# Mutations in a minibinder against Entamoeba COMM domain-containing protein 3

The starting design was a 72-residue minibinder that laid two helices against the strands and C-terminal helix of its target, Entamoeba COMM domain-containing protein 3. A pair of binder strands reached toward the target's N-terminal region.

Target sequence: MEIPDGVCKELNQELTVLSEDQLKTQCENIVQEICNGDEMDSRSDTLYECICLVFLEGAKNDIEKDQFMEVLEANEIGNKQKRSVLAEIYDLHKEVLRNILKETTTILTKIIGVSWKLDFFVRPEHKEISPVFLVTLKTKEQNNEGKLDFVCTHEEMEDLITKLKDAQQQIERSASHV

Starting design: SDYEELAEQAVSLILALAEEYEEIKEEEDEDETEEYAEILADVIKFLFALANGLSPDEVEVIVVNGKIIIIR

Modelled complex:
Amino acid sequence: MEIPDGVCKELNQELTVLSEDQLKTQCENIVQEICNGDEMDSRSDTLYECICLVFLEGAKNDIEKDQFMEVLEANEIGNKQKRSVLAEIYDLHKEVLRNILKETTTILTKIIGVSWKLDFFVRPEHKEISPVFLVTLKTKEQNNEGKLDFVCTHEEMEDLITKLKDAQQQIERSASHV
Amino acid sequence: SDYEELAEQAVSLILALAEEYEEIKEEEDEDETEEYAEILADVIKFLFALANGLSPDEVEVIVVNGKIIIIR
Repeated sequence: MEIPDGVCKELNQELTVLSEDQLKTQCENIVQEICNGDEMDSRSDTLYECICLVFLEGAKNDIEKDQFMEVLEANEIGNKQKRSVLAEIYDLHKEVLRNILKETTTILTKIIGVSWKLDFFVRPEHKEISPVFLVTLKTKEQNNEGKLDFVCTHEEMEDLITKLKDAQQQIERSASHV
Repeated sequence: SDYEELAEQAVSLILALAEEYEEIKEEEDEDETEEYAEILADVIKFLFALANGLSPDEVEVIVVNGKIIIIR
């Protein structure tokens, strides 16, 4: 189980201002919000995101309470008392969290459109002209429209198409078993 | 041109997969929806990596209660 250094730093900052009782209350609330999926979209504070990641990563890897404590200690997260609170809450809810990971309904941002622009990258020193695809995914989440922009080279576009075809093929195999 | 055909193929595939996923969500079959989400996770990982200039190997995706959580 690996915890990103950025998460460890942000979590420690959040832990510094919490008592053990406040931490316990916050973690219980966070677990309840994880279990109550629809409300998960409305909360995005730093403590929520860090605890969510650490607990779910632990549950994904089926980490036992003692090993969870060791991971927290190795990453220098909190003090002994706060690590004990985190590990206790994790252990109490691990099986519920594992069931959620197993039975999770994925809410992909609804893709409502795709547009692209072909452009050419010119390298005068090499006398090369290379295609560049400027792709925009138009998204909608509840009442908010958004977009995801990315740039593909020719090779990256071919890789994307391969992954899309692989996904379509897997979906077709799954549907034929129904 | 050939480049335009490649881009249109990607557009068609993206829209087809998005429509299929939305149809499955409307049927409210949680097991089927989760299965499709796991299949799409590799595509989402690849798209996120491209959008942020990362290698796909640097990105991990977890699906939780219908929310995709990206772990780096």

The binder's first helix covered a largely hydrophobic surface including target Val114, Trp116, Phe133 and Ile161. Its second helix met target Leu108, Phe150, Leu160 and Ile171. All structures and effects on binding were computed predictions, presumably reasonable but never measured.

## 1. Q9E/K67R

Binder Gln9, in the first helix, touched target Ile161, and Lys67, in the second strand, touched target Met40. Predicted binding was essentially unchanged, and the start remained the working design. Glu9 added a salt bridge to target Lys165, while Arg67 only grazed target Thr105 and Thr106. Lost contacts around the binder's strands may have offset the bridge.

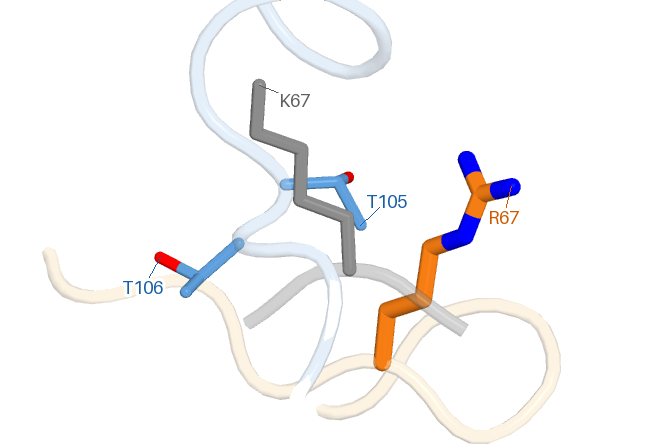
K67R near target Thr105 and Thr106 (blue), with the old side chain gray, the new one orange and the old binder overlaid on the new pose. Here and below, any dashes link polar atoms that lie close in one sampled model; only those that persist from model to model count as bonds in the text.

## 2. Y3M/I14F

In the first helix, Tyr3 lay among target Leu118, Phe120, Pro131, Phe133 and His154, and Ile14 met target Ile111, Val114, Leu137 and Leu164. The design was inferior by the score and was dropped. Met3 lost target Phe120 and His154, and Phe14 traded target Ile111 for Leu160. Either the missing ring or the added bulk could have been responsible.

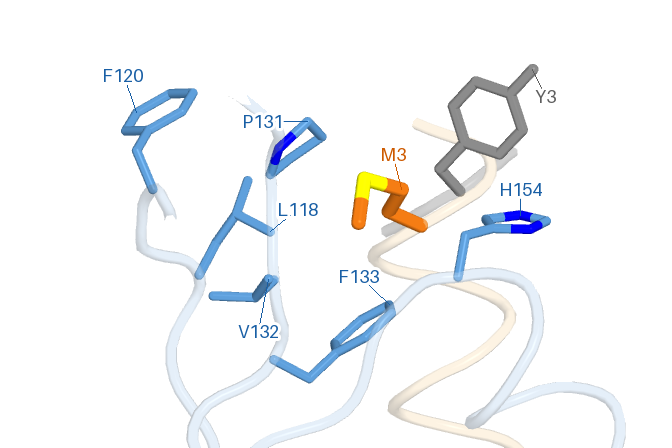
Y3M with target Leu118, Phe120, Pro131, Phe133 and His154.

## 3. V11K/K67E

Val11, in the first helix, rested against target Val114, and binder Lys67 against target Met40. Computed binding went up, and this became the working design. The pose shifted: Lys11 reached target Trp116 as well as Val114, Glu67 brushed target Thr106, and binder Ala51 gained target Leu148. Lysine's longer reach may have helped, although neither mutation was isolated here.

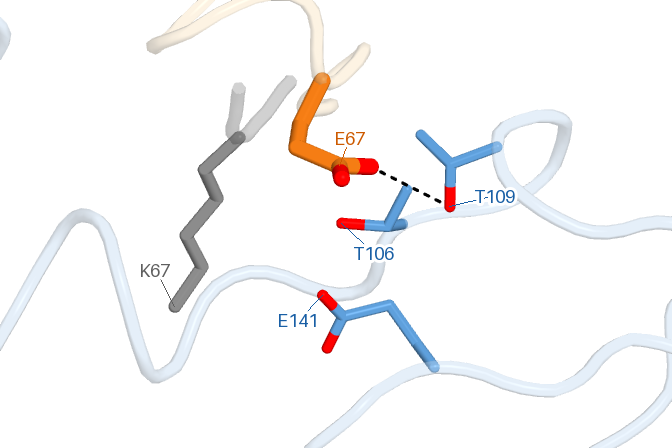
K67E near target Thr106, Thr109 and Glu141, with the old binder overlaid on the new pose.

## 4. F46E/E67K

Phe46, in the second helix, covered target Asp159, Leu160 and Lys163, whereas binder Glu67 scarcely reached target Thr106. The design was predicted to bind more weakly and was discarded. In a shifted pose, Glu46 formed a salt bridge with target Lys163 but lost its other partners, and Lys67 skimmed target Glu103. The bridge may have been a poor exchange for aromatic packing, though the charge reversal could also have contributed.

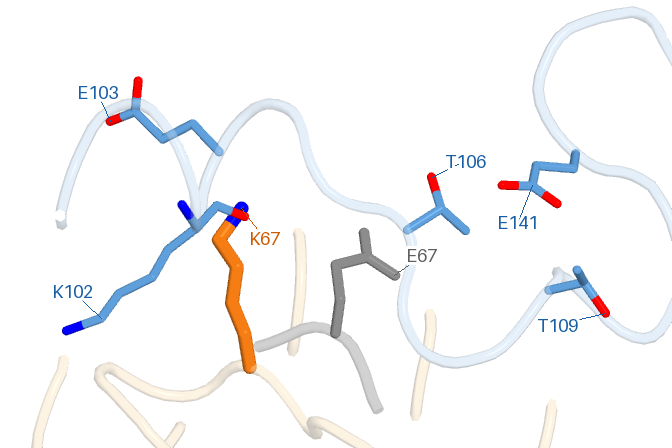
E67K with target Lys102, Glu103 and Thr106.

## 5. E67T

Binder Glu67, in marginal contact with target Thr106, became threonine. Computed binding held level, and glutamate stayed. Thr67 hydrogen-bonded to target Lys60 and touched Thr105, suggesting that a negative charge was not essential at this binder position.

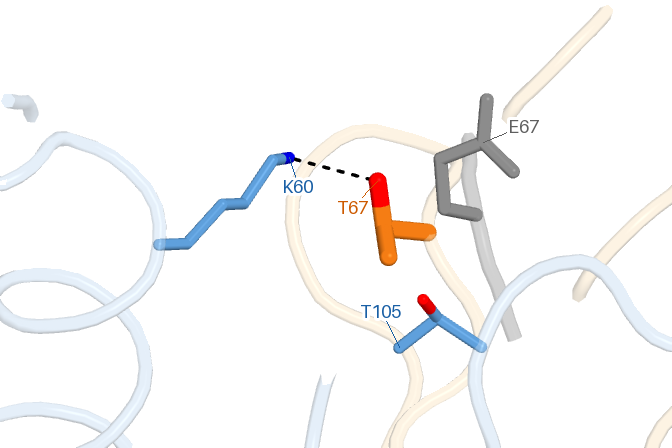
E67T near target Lys60 and Thr105, with the old binder overlaid on the new pose.

## 6. I62W/I69Y

Ile62, in the first strand, had no consistent target partner, and Ile69, in the second, touched target Thr104. The design was superior by the score and became the working design. Trp62 met target Leu56, and Tyr69 met target Leu101 and Thr105. The larger rings probably reached hydrophobic surface that the isoleucines had missed, but their separate contributions were unresolved.

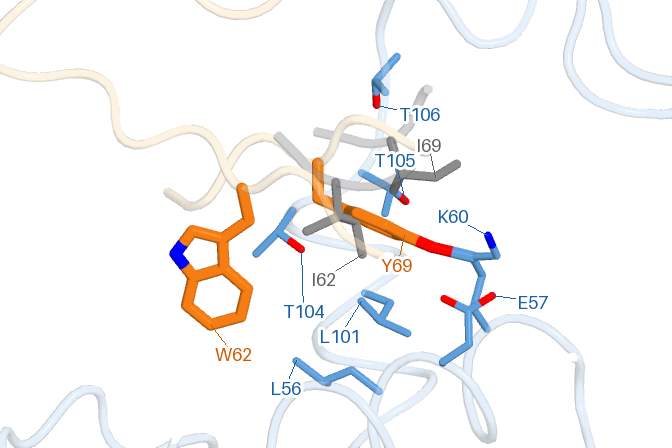
I62W/I69Y with target Leu56, Lys60, Leu101, Thr104 and Thr105.

## 7. L17A/N65A

Leu17, in the first helix, lay along target Leu164, Ala167 and Gln168, while binder loop residue Asn65 by then had no stable contact. Computed binding went down, and neither mutation was kept. Ala17 only grazed target Leu164, and Ala65 brushed target Glu57 and Lys60. Lost leucine packing was a plausible cause, although the loop may also have mattered.

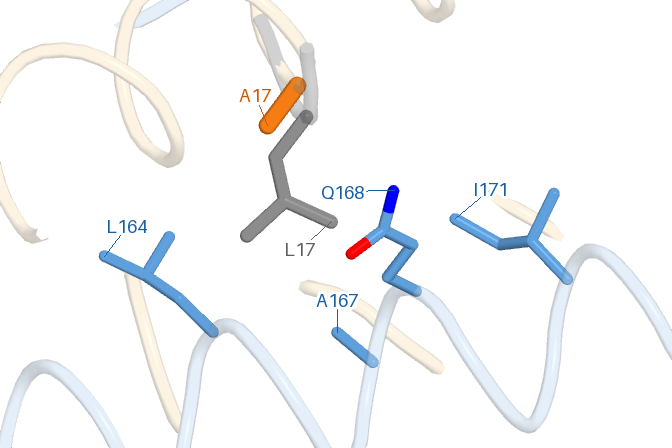
L17A with target Leu164, Ala167, Gln168 and Ile171.

## 8. Y21L

Tyr21, in the first helix, made no persistent target contact in the working design. The leucine variant was predicted to bind more weakly and was set aside. Leu21 lightly touched target Leu108 and Thr109, and binder Lys11 lost target Trp116. The local contacts did not explain the decline.

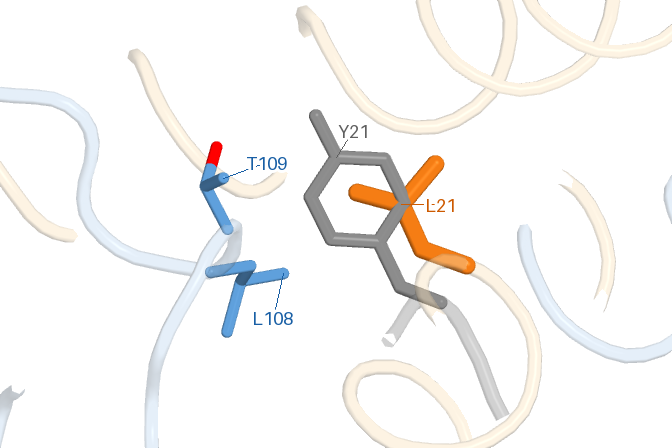
Y21L with target Leu108 and Thr109.

## 9. I44T

Ile44, in the second helix, leaned on target Leu108. Threonine was comparable by the score and was not adopted. Thr44 met target Ile107 instead, while binder Ala18 and Leu40 picked up target Leu108, perhaps compensating.

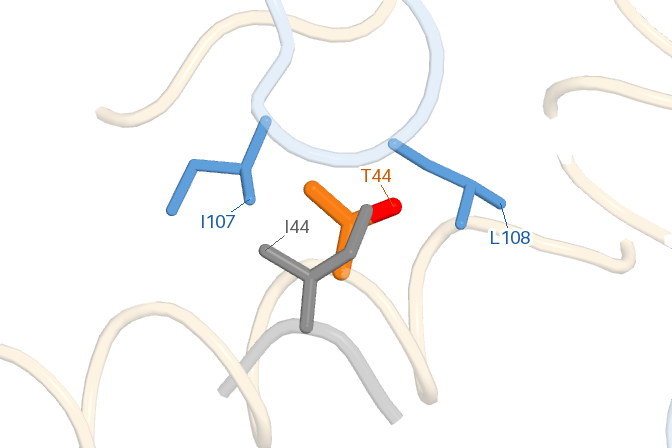
I44T with target Ile107 and Leu108.

## 10. F46Y

Binder Phe46, lying over target Asp159, Leu160 and Lys163, became tyrosine. Predicted binding hardly moved, so phenylalanine stayed. Tyr46 still covered target Leu160 and Lys163, suggesting that the ring preserved the useful packing and the hydroxyl added little.

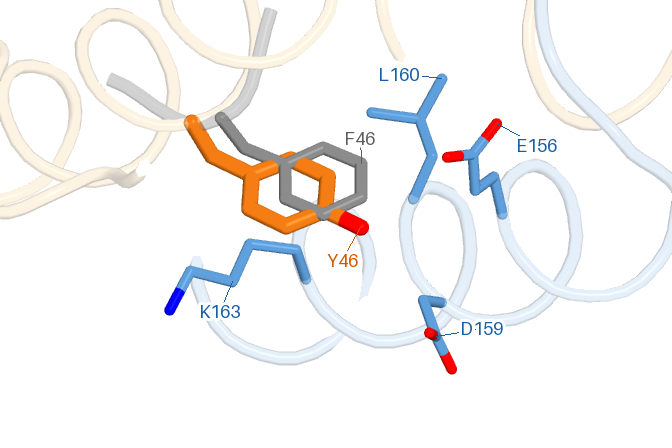
F46Y with target Glu156, Asp159, Leu160 and Lys163.

## 11. L15I/E22D

In the first helix, Leu15 touched target Gly113 and Val114, and Glu22 touched target Lys110. Computed binding stayed about the same, and the pair was not carried forward. Ile15 retained target Val114 and Asp22 retained target Lys110, which probably explained the tolerance.

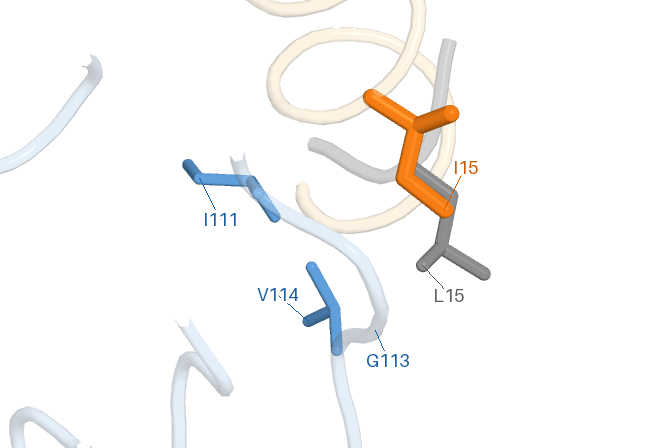
L15I with target Ile111, Gly113 and Val114.

## 12. L47I

Leu47, in the second helix, sat among target Leu137, Phe150 and Leu160. The isoleucine variant was predicted to bind more tightly and became the working design. Ile47 had the same partners, so the contacts alone gave no explanation. Its different branching may have fitted this hydrophobic patch more closely.

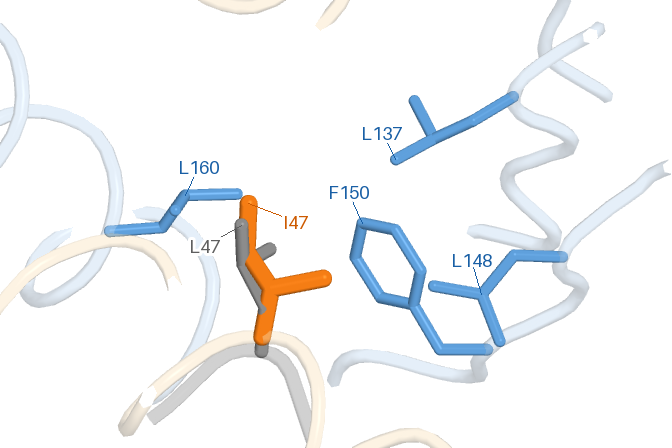
L47I with target Leu137, Leu148, Phe150 and Leu160.

## 13. I44V/I70V

Binder Ile44 touched target Leu108, while Ile70, in the second strand, lay against target Ile107 and shared a backbone hydrogen bond with target Thr105. The design was roughly equal by the score and was not kept. Val44 met target Ile107 and Leu108, and Val70 made a backbone hydrogen bond to target Thr104. The smaller residues apparently just redistributed contacts along this target loop.

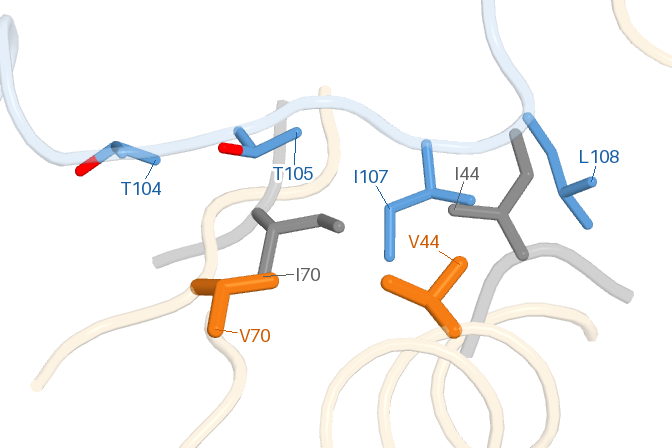
I44V/I70V with target Thr104, Thr105, Ile107 and Leu108.

## 14. E4P

Glu4, early in the first helix, rested on target Trp116. Proline left predicted binding much as it was, and glutamate remained. Pro4 touched target Trp116 and Leu118. It was probably tolerated because a helix's first turn does not need the backbone amide hydrogen that proline lacks.

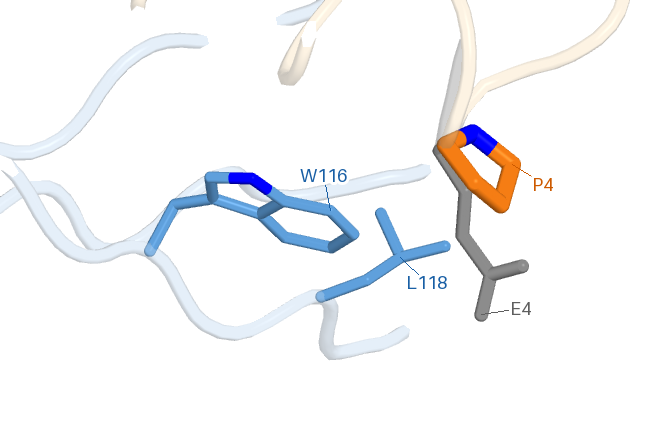
E4P with target Trp116 and Leu118.

## 15. A10V

Ala10, in the first helix, contacted target Ile161. Computed binding showed no clear change, and alanine was retained. Val10 additionally reached target Met157, Leu160 and Leu164. There seemed to be room for a slightly larger residue, but the extra contacts brought no evident benefit.

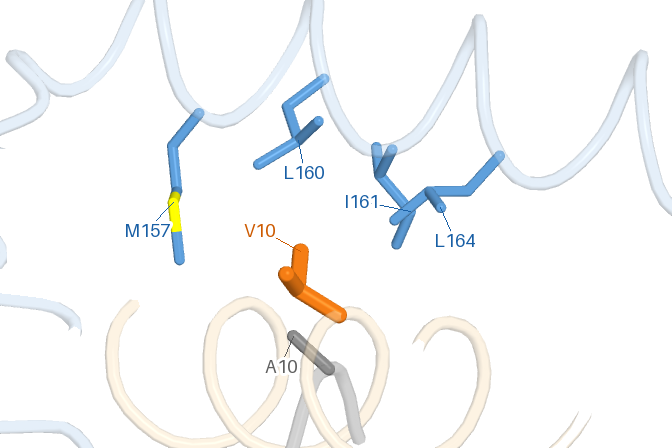
A10V with target Met157, Leu160, Ile161 and Leu164.

## 16. K11I

Binder Lys11 stretched across target Val114 and Trp116. Isoleucine was inferior by the score, so lysine stayed. Ile11 kept both partners, but binder Ile14 lost target Ile111 and binder Leu17 lost target Ala167. A β-branched residue, as the original valine also was, may have seated the helix less well than flexible lysine.

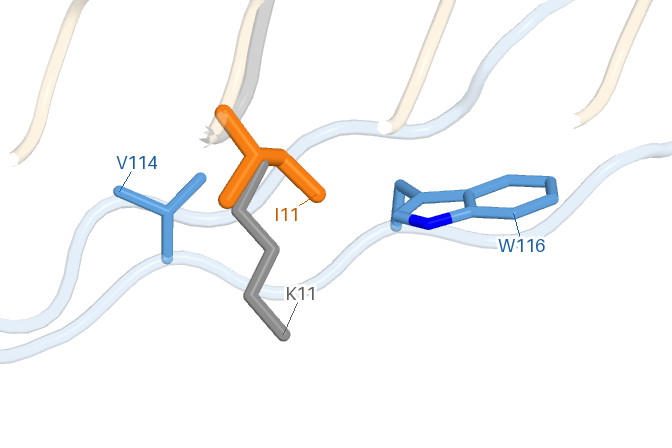
K11I with target Val114 and Trp116.

## 17. A10Y/I14V

Binder Ala10 touched target Ile161, and Ile14, a turn along, met target Ile111, Val114, Leu137 and Leu164. Computed binding went down, and the pair was rejected. Tyr10 spread across target Val114, Phe150, Met157, Leu160, Ile161 and Leu164, but Val14 lost target Leu137. Binder Lys11, Leu17 and Ile47 also lost contacts. Tyrosine may have crowded the interface, although its effect could not be separated from that of valine.

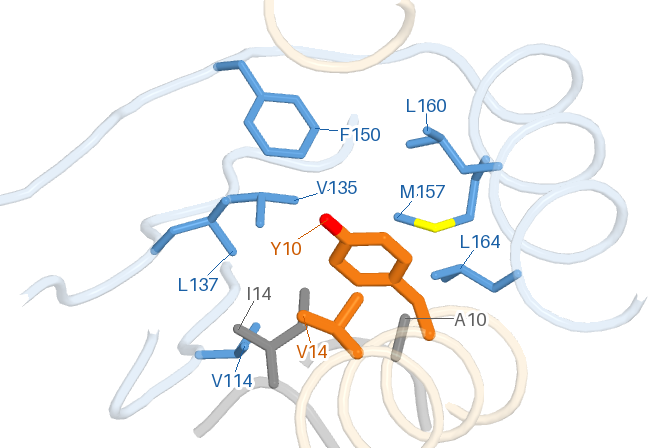
A10Y/I14V with target Val114, Leu137, Phe150, Met157, Leu160 and Leu164.

## The final design and what the predictions favored

Design 12 was the best overall, carrying V11K/L47I/I62W/K67E/I69Y. It was far superior to the start by the score, and its interface was predicted with confidence.

Final design: SDYEELAEQAKSLILALAEEYEEIKEEEDEDETEEYAEILADVIKFIFALANGLSPDEVEVWVVNGEIYIIR

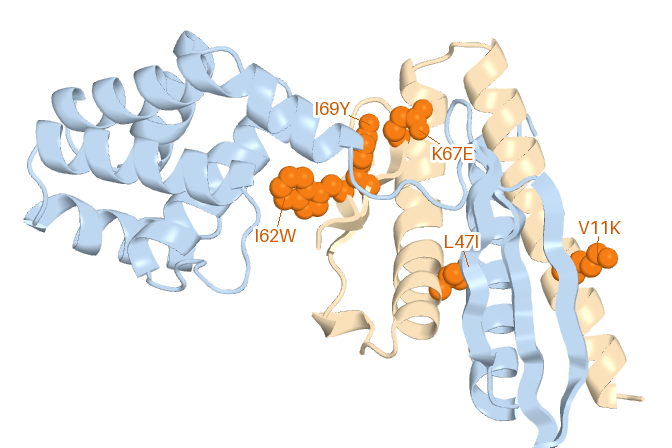
The final complex, with the target pale blue, the binder pale orange and side chains that differ from the start as orange spheres.

The predictions favored a hydrophobic helical face with closely fitting side chains. Binder Ile14 and Leu17 met target Leu164, Ile47 was preferred over leucine beside target Phe150, and Tyr3 lay by target Phe120 and Phe133. Either phenylalanine or tyrosine served at binder position 46, and alanine or valine at position 10. At position 11, lysine was preferred over isoleucine across target Val114 and Trp116.

On the binder's strands, the predictions favored the aromatic pair Trp62 and Tyr69 against target Leu56, Lys60, Leu101 and Lys102, alongside a backbone hydrogen bond from Ile70 to target Thr105. Binder positions 4, 44 and 67 tolerated some variation.

The changes to avoid were replacing binder Tyr21 with leucine or Lys11 with isoleucine and, on the less certain evidence of paired mutations, removing the rings at positions 3 and 46, truncating Leu17, resizing Ile14 or placing a large ring at position 10. An added salt bridge or a wider spread of contacts was not in itself enough to improve predicted binding.